# Recognition of a bacterial SCP2 domain by a nanobody

The target was a bacterial SCP2 domain-containing protein, possibly represented here by a single domain.

Target sequence: MRGRPSGAGALRRRPDGKNKKEAGMPTVKETFEAMAGRFRADKAAGTNATIQYDVSGDGGGTWHAVIKDGACTVSAGAATNPNLTLQIAGQDWLDMLSGKQSGQMLFMSGKLKIKGDMGLAMKLGSLFQM

Starting nanobody (VHH): QVKLEESGGGLVQAGRSLRLSCAASEHLSSFAMMGWFRQAPGKERESVAVIIIDTGSTSYADSVKGRFTISRDNAKKTLYLQMNSLKPEDTAVYYCAAARDLWKPSDSWGQGTQVTVSS

The site was largely helical and hydrophobic. It included the target's Trp93, Met96, Leu97, Phe107, Met118, Met122 and Leu124, together with Tyr53, Leu86 and Ile114 from the strands and polar residues such as Gln104 and Ser126.

All structures and binding effects described here are model predictions, and experiments might tell a different story. Each variant was compared with the template, the best design up to that point. Residues are numbered sequentially along each chain, not by an antibody scheme.

## 1. M33Y+P105Y+D107S

This triple substitution was predicted to diminish binding greatly. In the template, Met33 of CDR1 lay against the target's Met118 and Met122, while in CDR3, Pro105 touched target Gly125 and Asp107 hydrogen-bonded to target Ser126. The variant could not be placed reliably, and no single substitution could be blamed.

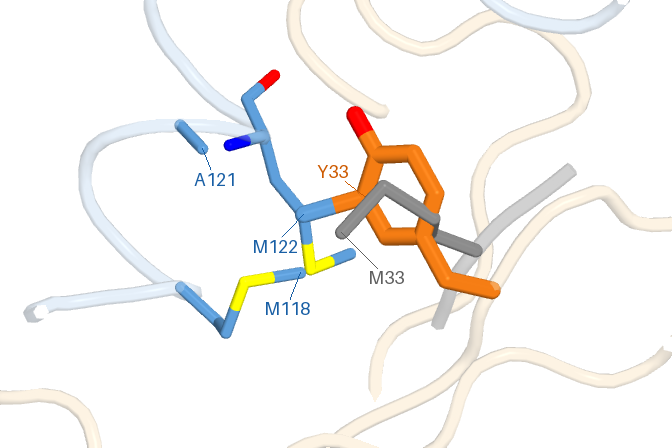
M33Y beside target Met118, Ala121 and Met122, with the old side chain gray, the new one orange and target residues blue. The close-ups each come from a single predicted structure, whose polar contacts are dashed; the description keeps to bonds found in a majority of the models.

## 2. W103Y

W103Y was expected to leave affinity about the same. Trp103 of CDR3 sat among the target's Tyr53, Trp93, Met96, Leu97, Leu124 and Met130. Tyrosine kept most of this packing, reached Phe128 and hydrogen-bonded to Tyr53, but the bond from binder Asp107 to target Ser126 disappeared. These changes may have offset one another, and tryptophan stayed.

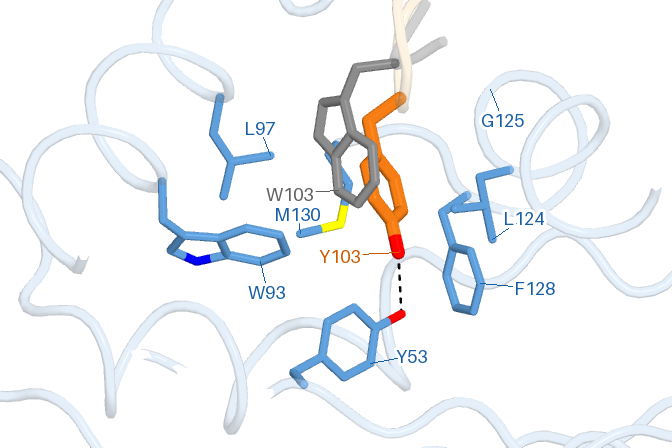
W103Y among target Tyr53, Trp93, Leu97, Leu124, Phe128 and Met130.

## 3. L102T

L102T brought a predicted loss of affinity. Leu102 of CDR3 rested on the target's Phe107 and Ile114. In an altered pose, threonine hydrogen-bonded to the Ile114 backbone and touched Met118 but left Phe107. The new bonds apparently did not repay the loss of a larger hydrophobic side chain.

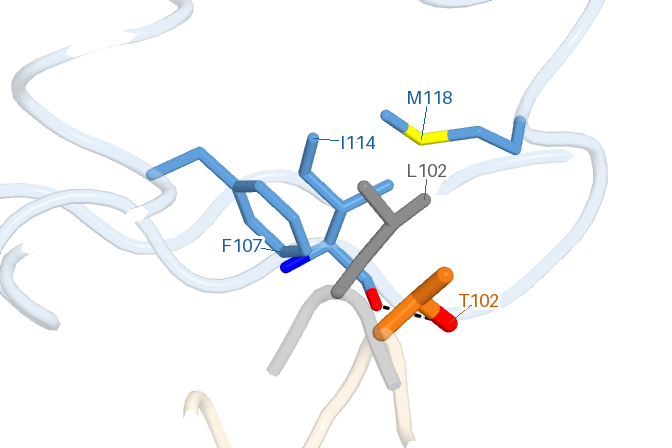
L102T near target Phe107, Ile114 and Met118, with the old binder laid onto the new pose.

## 4. D101N

The D101N variant was predicted to bind more weakly. Asp101 of CDR3 only grazed the target's Ser102, Gly103 and Gln104, yet its uncharged counterpart left the binding mode uncertain. Such light contacts did not explain the result.

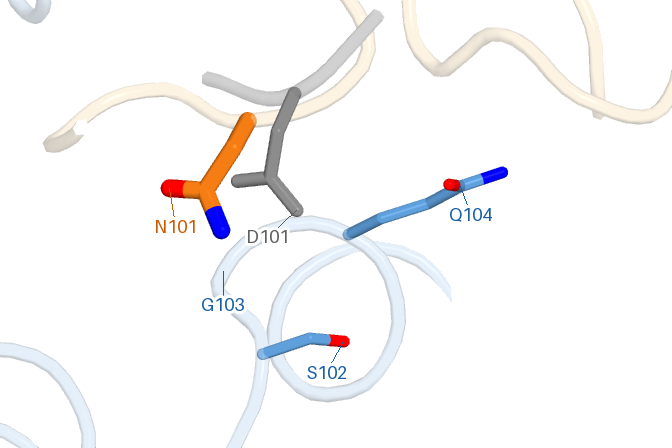
D101N beside target Ser102, Gly103 and Gln104.

## 5. D101S

D101S was computed to be strongly unfavorable. Serine, both shorter and uncharged, also gave no dependable model of the complex. Since both replacements removed the carboxylate, that group may have helped to organize CDR3 or orient it toward the target.

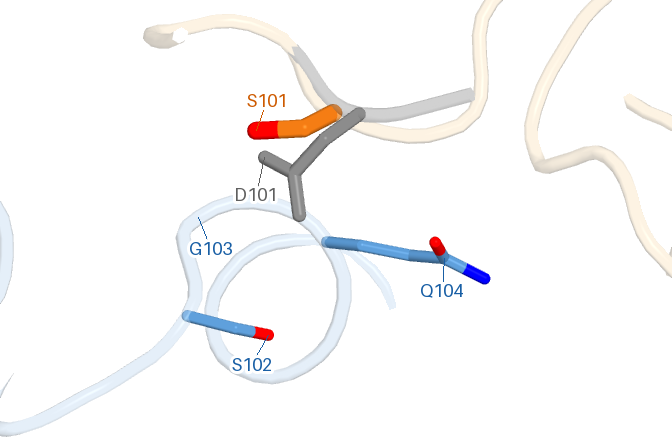
D101S near target Ser102, Gly103 and Gln104.

## 6. M33F+S59I+D107K

A large loss of affinity was predicted for this combination. It put a rigid ring in place of the flexible Met33, enlarged CDR2's Ser59 beside target Met118, and reversed the charge of the residue bonded to target Ser126. Crowding or the lost bond could have mattered, but no credible pose emerged to distinguish them.

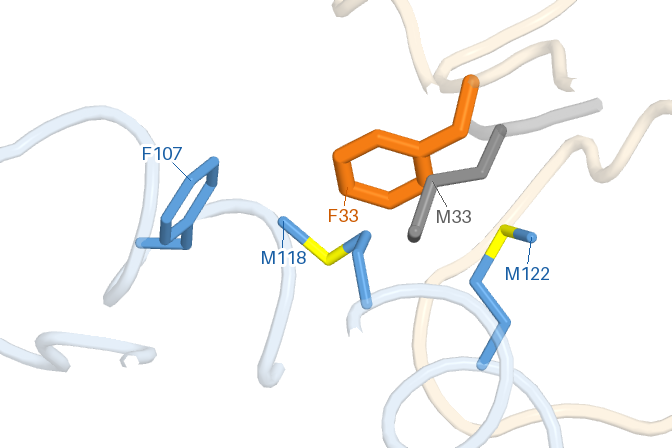
M33F beside target Phe107, Met118 and Met122.

## 7. W103F

W103F was expected to enhance affinity. Phenylalanine retained contact with the target's Trp93, Met96, Leu124 and Met130, giving up Tyr53 and Leu97 for Leu86. Binder Asp101 also gained a hydrogen bond to the backbone of target Gln104. The smaller ring may have let the loop settle better, although size alone was no explanation, since tyrosine had only matched tryptophan. This variant became the template.

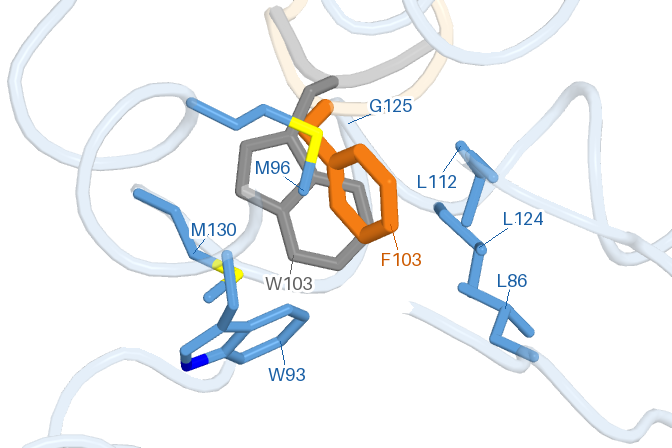
W103F among target Leu86, Trp93, Met96, Leu124 and Met130.

## 8. S59A

S59A was predicted to diminish binding. Serine and alanine both touched target Met118, so the contacts offered no clear cause. The hydroxyl may have suited this part of CDR2, and serine was retained.

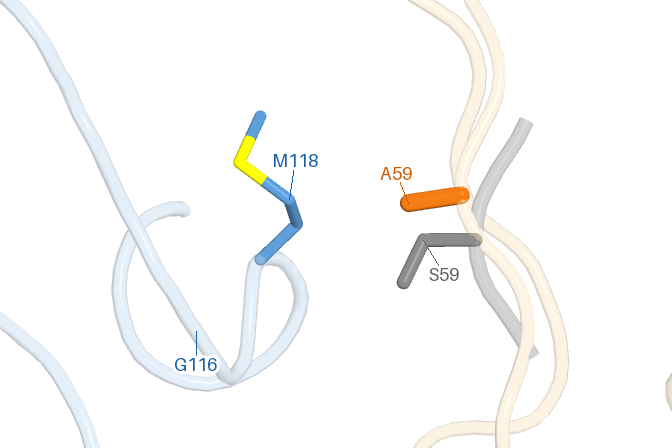
S59A near target Gly116 and Met118.

## 9. I52D+L102M+D107S

This variant was predicted to bind far more weakly. Ile52 of CDR2 and Leu102 had both packed against target Phe107, and Asp107 had bonded to target Ser126. No reliable complex was obtained. A carboxylate beside an aromatic face was a plausible liability, but its effect could not be separated from the others.

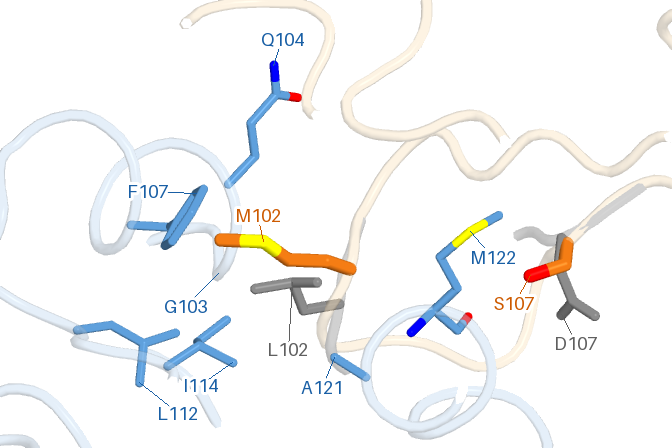
L102M and D107S with target Phe107, Leu112, Ile114 and Met122, the variant laid onto the earlier design's pose.

## 10. P105L

P105L was computed to be unfavorable. Proline had touched target Gly125, whereas leucine reached Met122 and Lys123. Binder Phe103 gained packing on target Ile114 and Ala121, and the backbone hydrogen bond to Gly125 passed from Leu102 to Phe103. This shift suggested that proline's rigidity had held CDR3 in a better register.

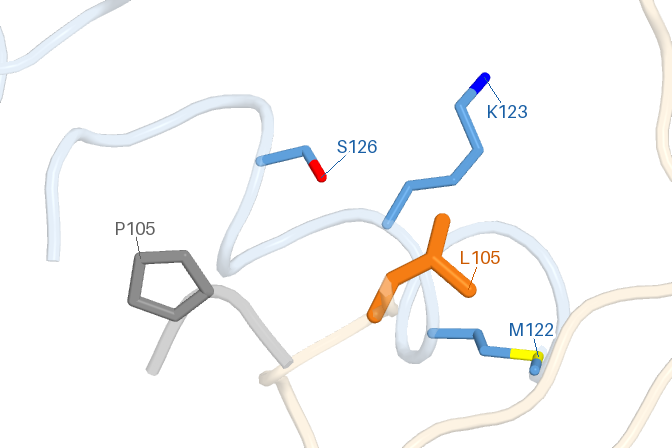
P105L near target Met122, Lys123 and Ser126, with the old binder laid onto the new pose.

## 11. A32I

A32I gave a predicted gain in affinity. Ala32 of CDR1 had touched only the target's Gln104, while isoleucine extended to Phe107 and Met108, probably filling unused space along that helix. The backbone of binder Ser30 gained a hydrogen bond to Gln104, Met33 traded target Met118 for Phe107, and Ile52 picked up Met118. The new template carried A32I+W103F.

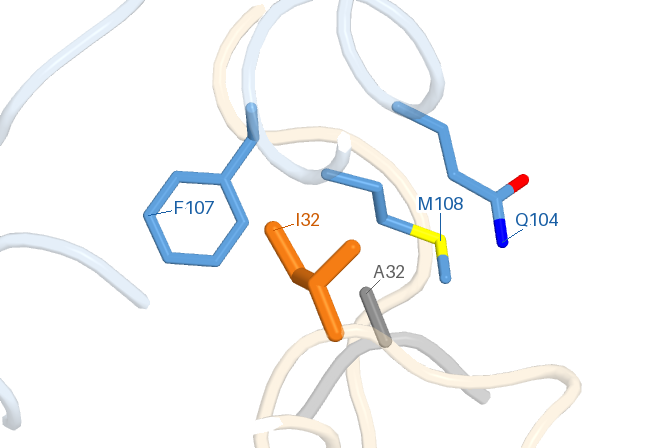
A32I against target Gln104, Phe107 and Met108.

## 12. F103Y

F103Y made little difference to predicted affinity. Tyrosine hydrogen-bonded to the target's Tyr53 and packed against Leu97, Leu124, Phe128 and Met130, but left Met96 and Leu112. In CDR1, the backbone bond to target Gln104 moved from Ser30 to Ser29. The hydroxyl's new bond may only have repaid the cost of burying it, and the template kept phenylalanine.

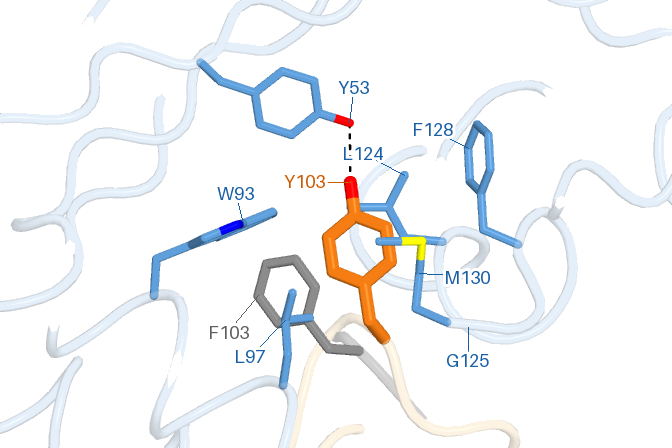
F103Y among target Tyr53, Trp93, Leu97, Leu124, Phe128 and Met130.

## 13. G35K

G35K was expected to reduce affinity sharply. Binder Gly35 lay at the fringe of contact with target Met122, and the lysine variant had no trustworthy pose. A long, charged side chain probably found neither room nor a partner against this hydrophobic surface.

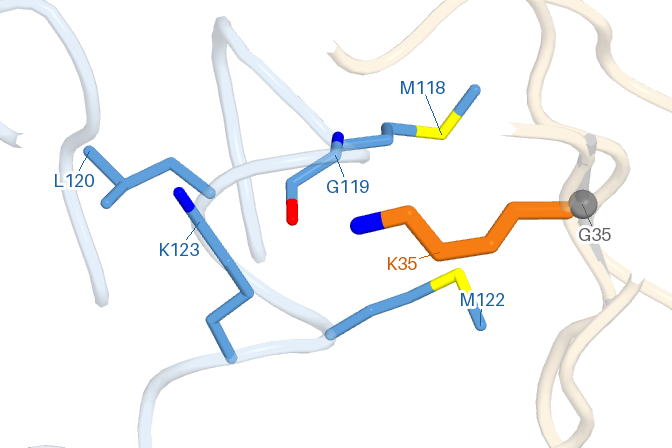
G35K near target Met118, Gly119, Met122 and Lys123, the variant laid onto the earlier design's pose.

## 14. I32T

I32T was computed to be roughly neutral. Threonine kept contact with target Phe107 but not Gln104 or Met108. Elsewhere, binder Ala99 gained target Met122, while Ile52 and Ser59 lost Met118. A β-branched side chain reaching Phe107 may therefore have been enough at position 32. Isoleucine remained in the template.

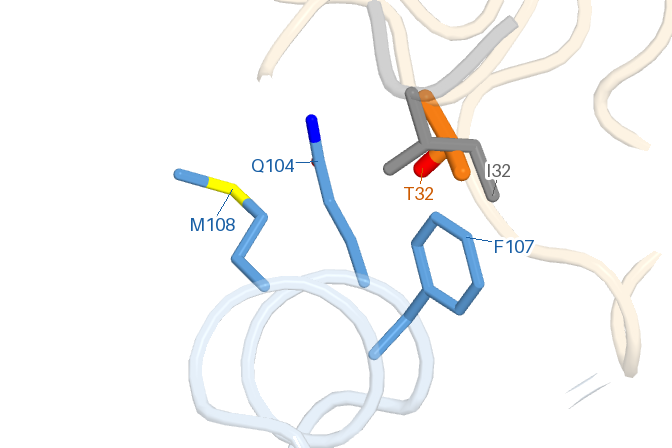
I32T beside target Gln104, Phe107 and Met108.

## 15. K104S

The predicted effect of K104S was weaker binding. Lysine and serine at this CDR3 position each only brushed target Gly125, although binder Met33 lost its contact with target Phe107. The local contacts did not account for the loss, and lysine was kept.

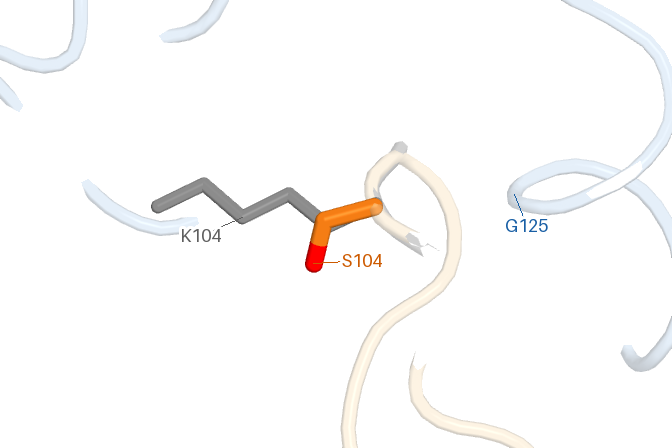
K104S near target Gly125.

## 16. I52L

I52L was expected to reduce affinity. Leucine touched the target's Phe107 and Met118 just as isoleucine had, but binder Met33 lost Phe107 and binder Phe103 lost target Leu112. Moving the branch point apparently disturbed the surrounding packing, so hydrophobicity alone seemed insufficient.

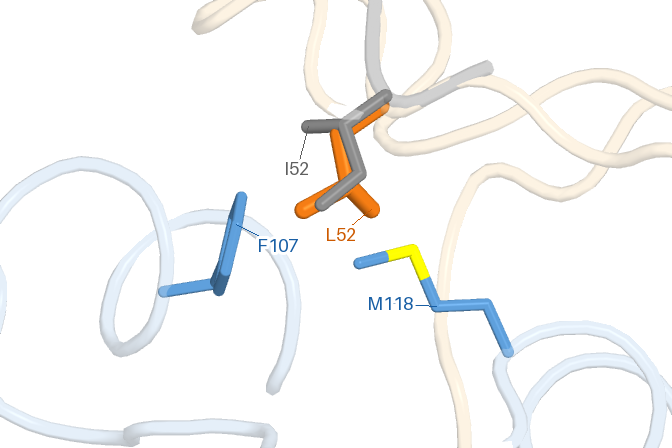
I52L against target Phe107 and Met118.

## 17. F31L+F103Y+D107T

Together these substitutions were predicted to boost binding. Leu31 of CDR1, like the phenylalanine before it, scarcely met target Gln104. Tyr103 again hydrogen-bonded to target Tyr53. Asp107 had been only marginally in contact in this template, whereas threonine packed on target Met122 and hydrogen-bonded to its backbone, a dual role suited to its methyl and hydroxyl groups. Because F103Y alone had been neutral, the gain presumably needed at least one of the other substitutions, but neither was tested separately. All three were adopted.

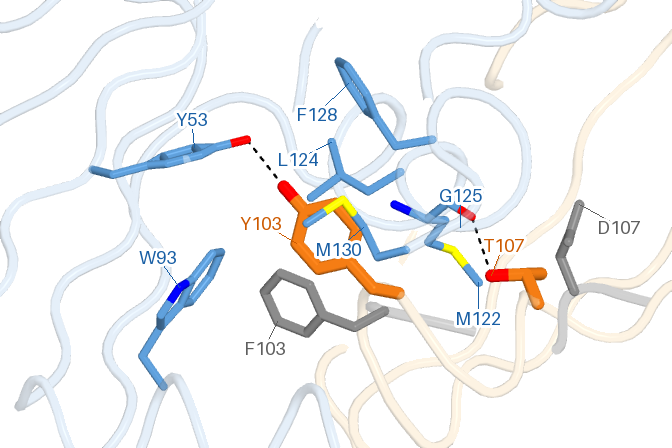
F103Y and D107T with target Tyr53, Trp93, Met122, Leu124, Phe128 and Met130.

## What the target asks of a binder

The best design carried F31L+A32I+W103Y+D107T. It had a confidently modelled interface and was predicted to bind far more tightly than the starting nanobody.

Final sequence: QVKLEESGGGLVQAGRSLRLSCAASEHLSSLIMMGWFRQAPGKERESVAVIIIDTGSTSYADSVKGRFTISRDNAKKTLYLQMNSLKPEDTAVYYCAAARDLYKPSTSWGQGTQVTVSS

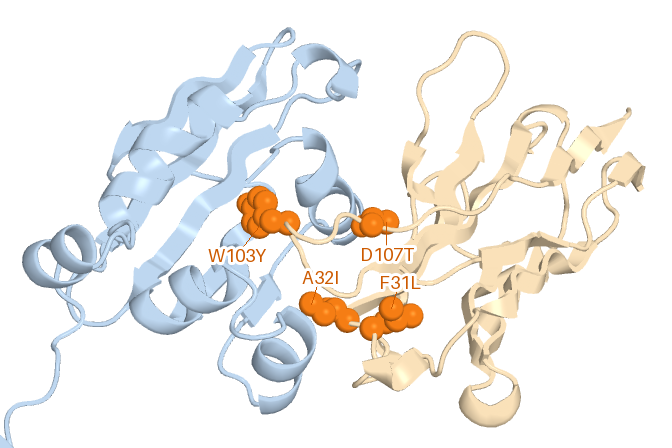
The whole final complex, with the target pale blue, the binder pale orange and side chains that differ from the start as orange spheres.

The predictions favored an aromatic residue at binder position 103, in the pocket around the target's Trp93, Leu124 and Met130. Phenylalanine or tyrosine served, the latter bonding to target Tyr53. Next to it, they favored hydrophobic Leu102 against target Ile114, with Asp101, Lys104 and Pro105 preserved in the loop. Threonine at 107 suited target Met122, though only as part of a combination.

Along the target's Phe107, Met118 and Met122, the models favored a β-branched residue at binder position 32, isoleucine at 52 and serine at 59, supported by Met33, Phe37 and Val50. They argued against a long, charged residue at 35, removing the carboxylate at 101, and exchanging the packing of Leu102 for hydrogen bonds. Combinations that placed an aromatic ring at 33 or an acid at 52 also fared badly in prediction, although those substitutions were never isolated.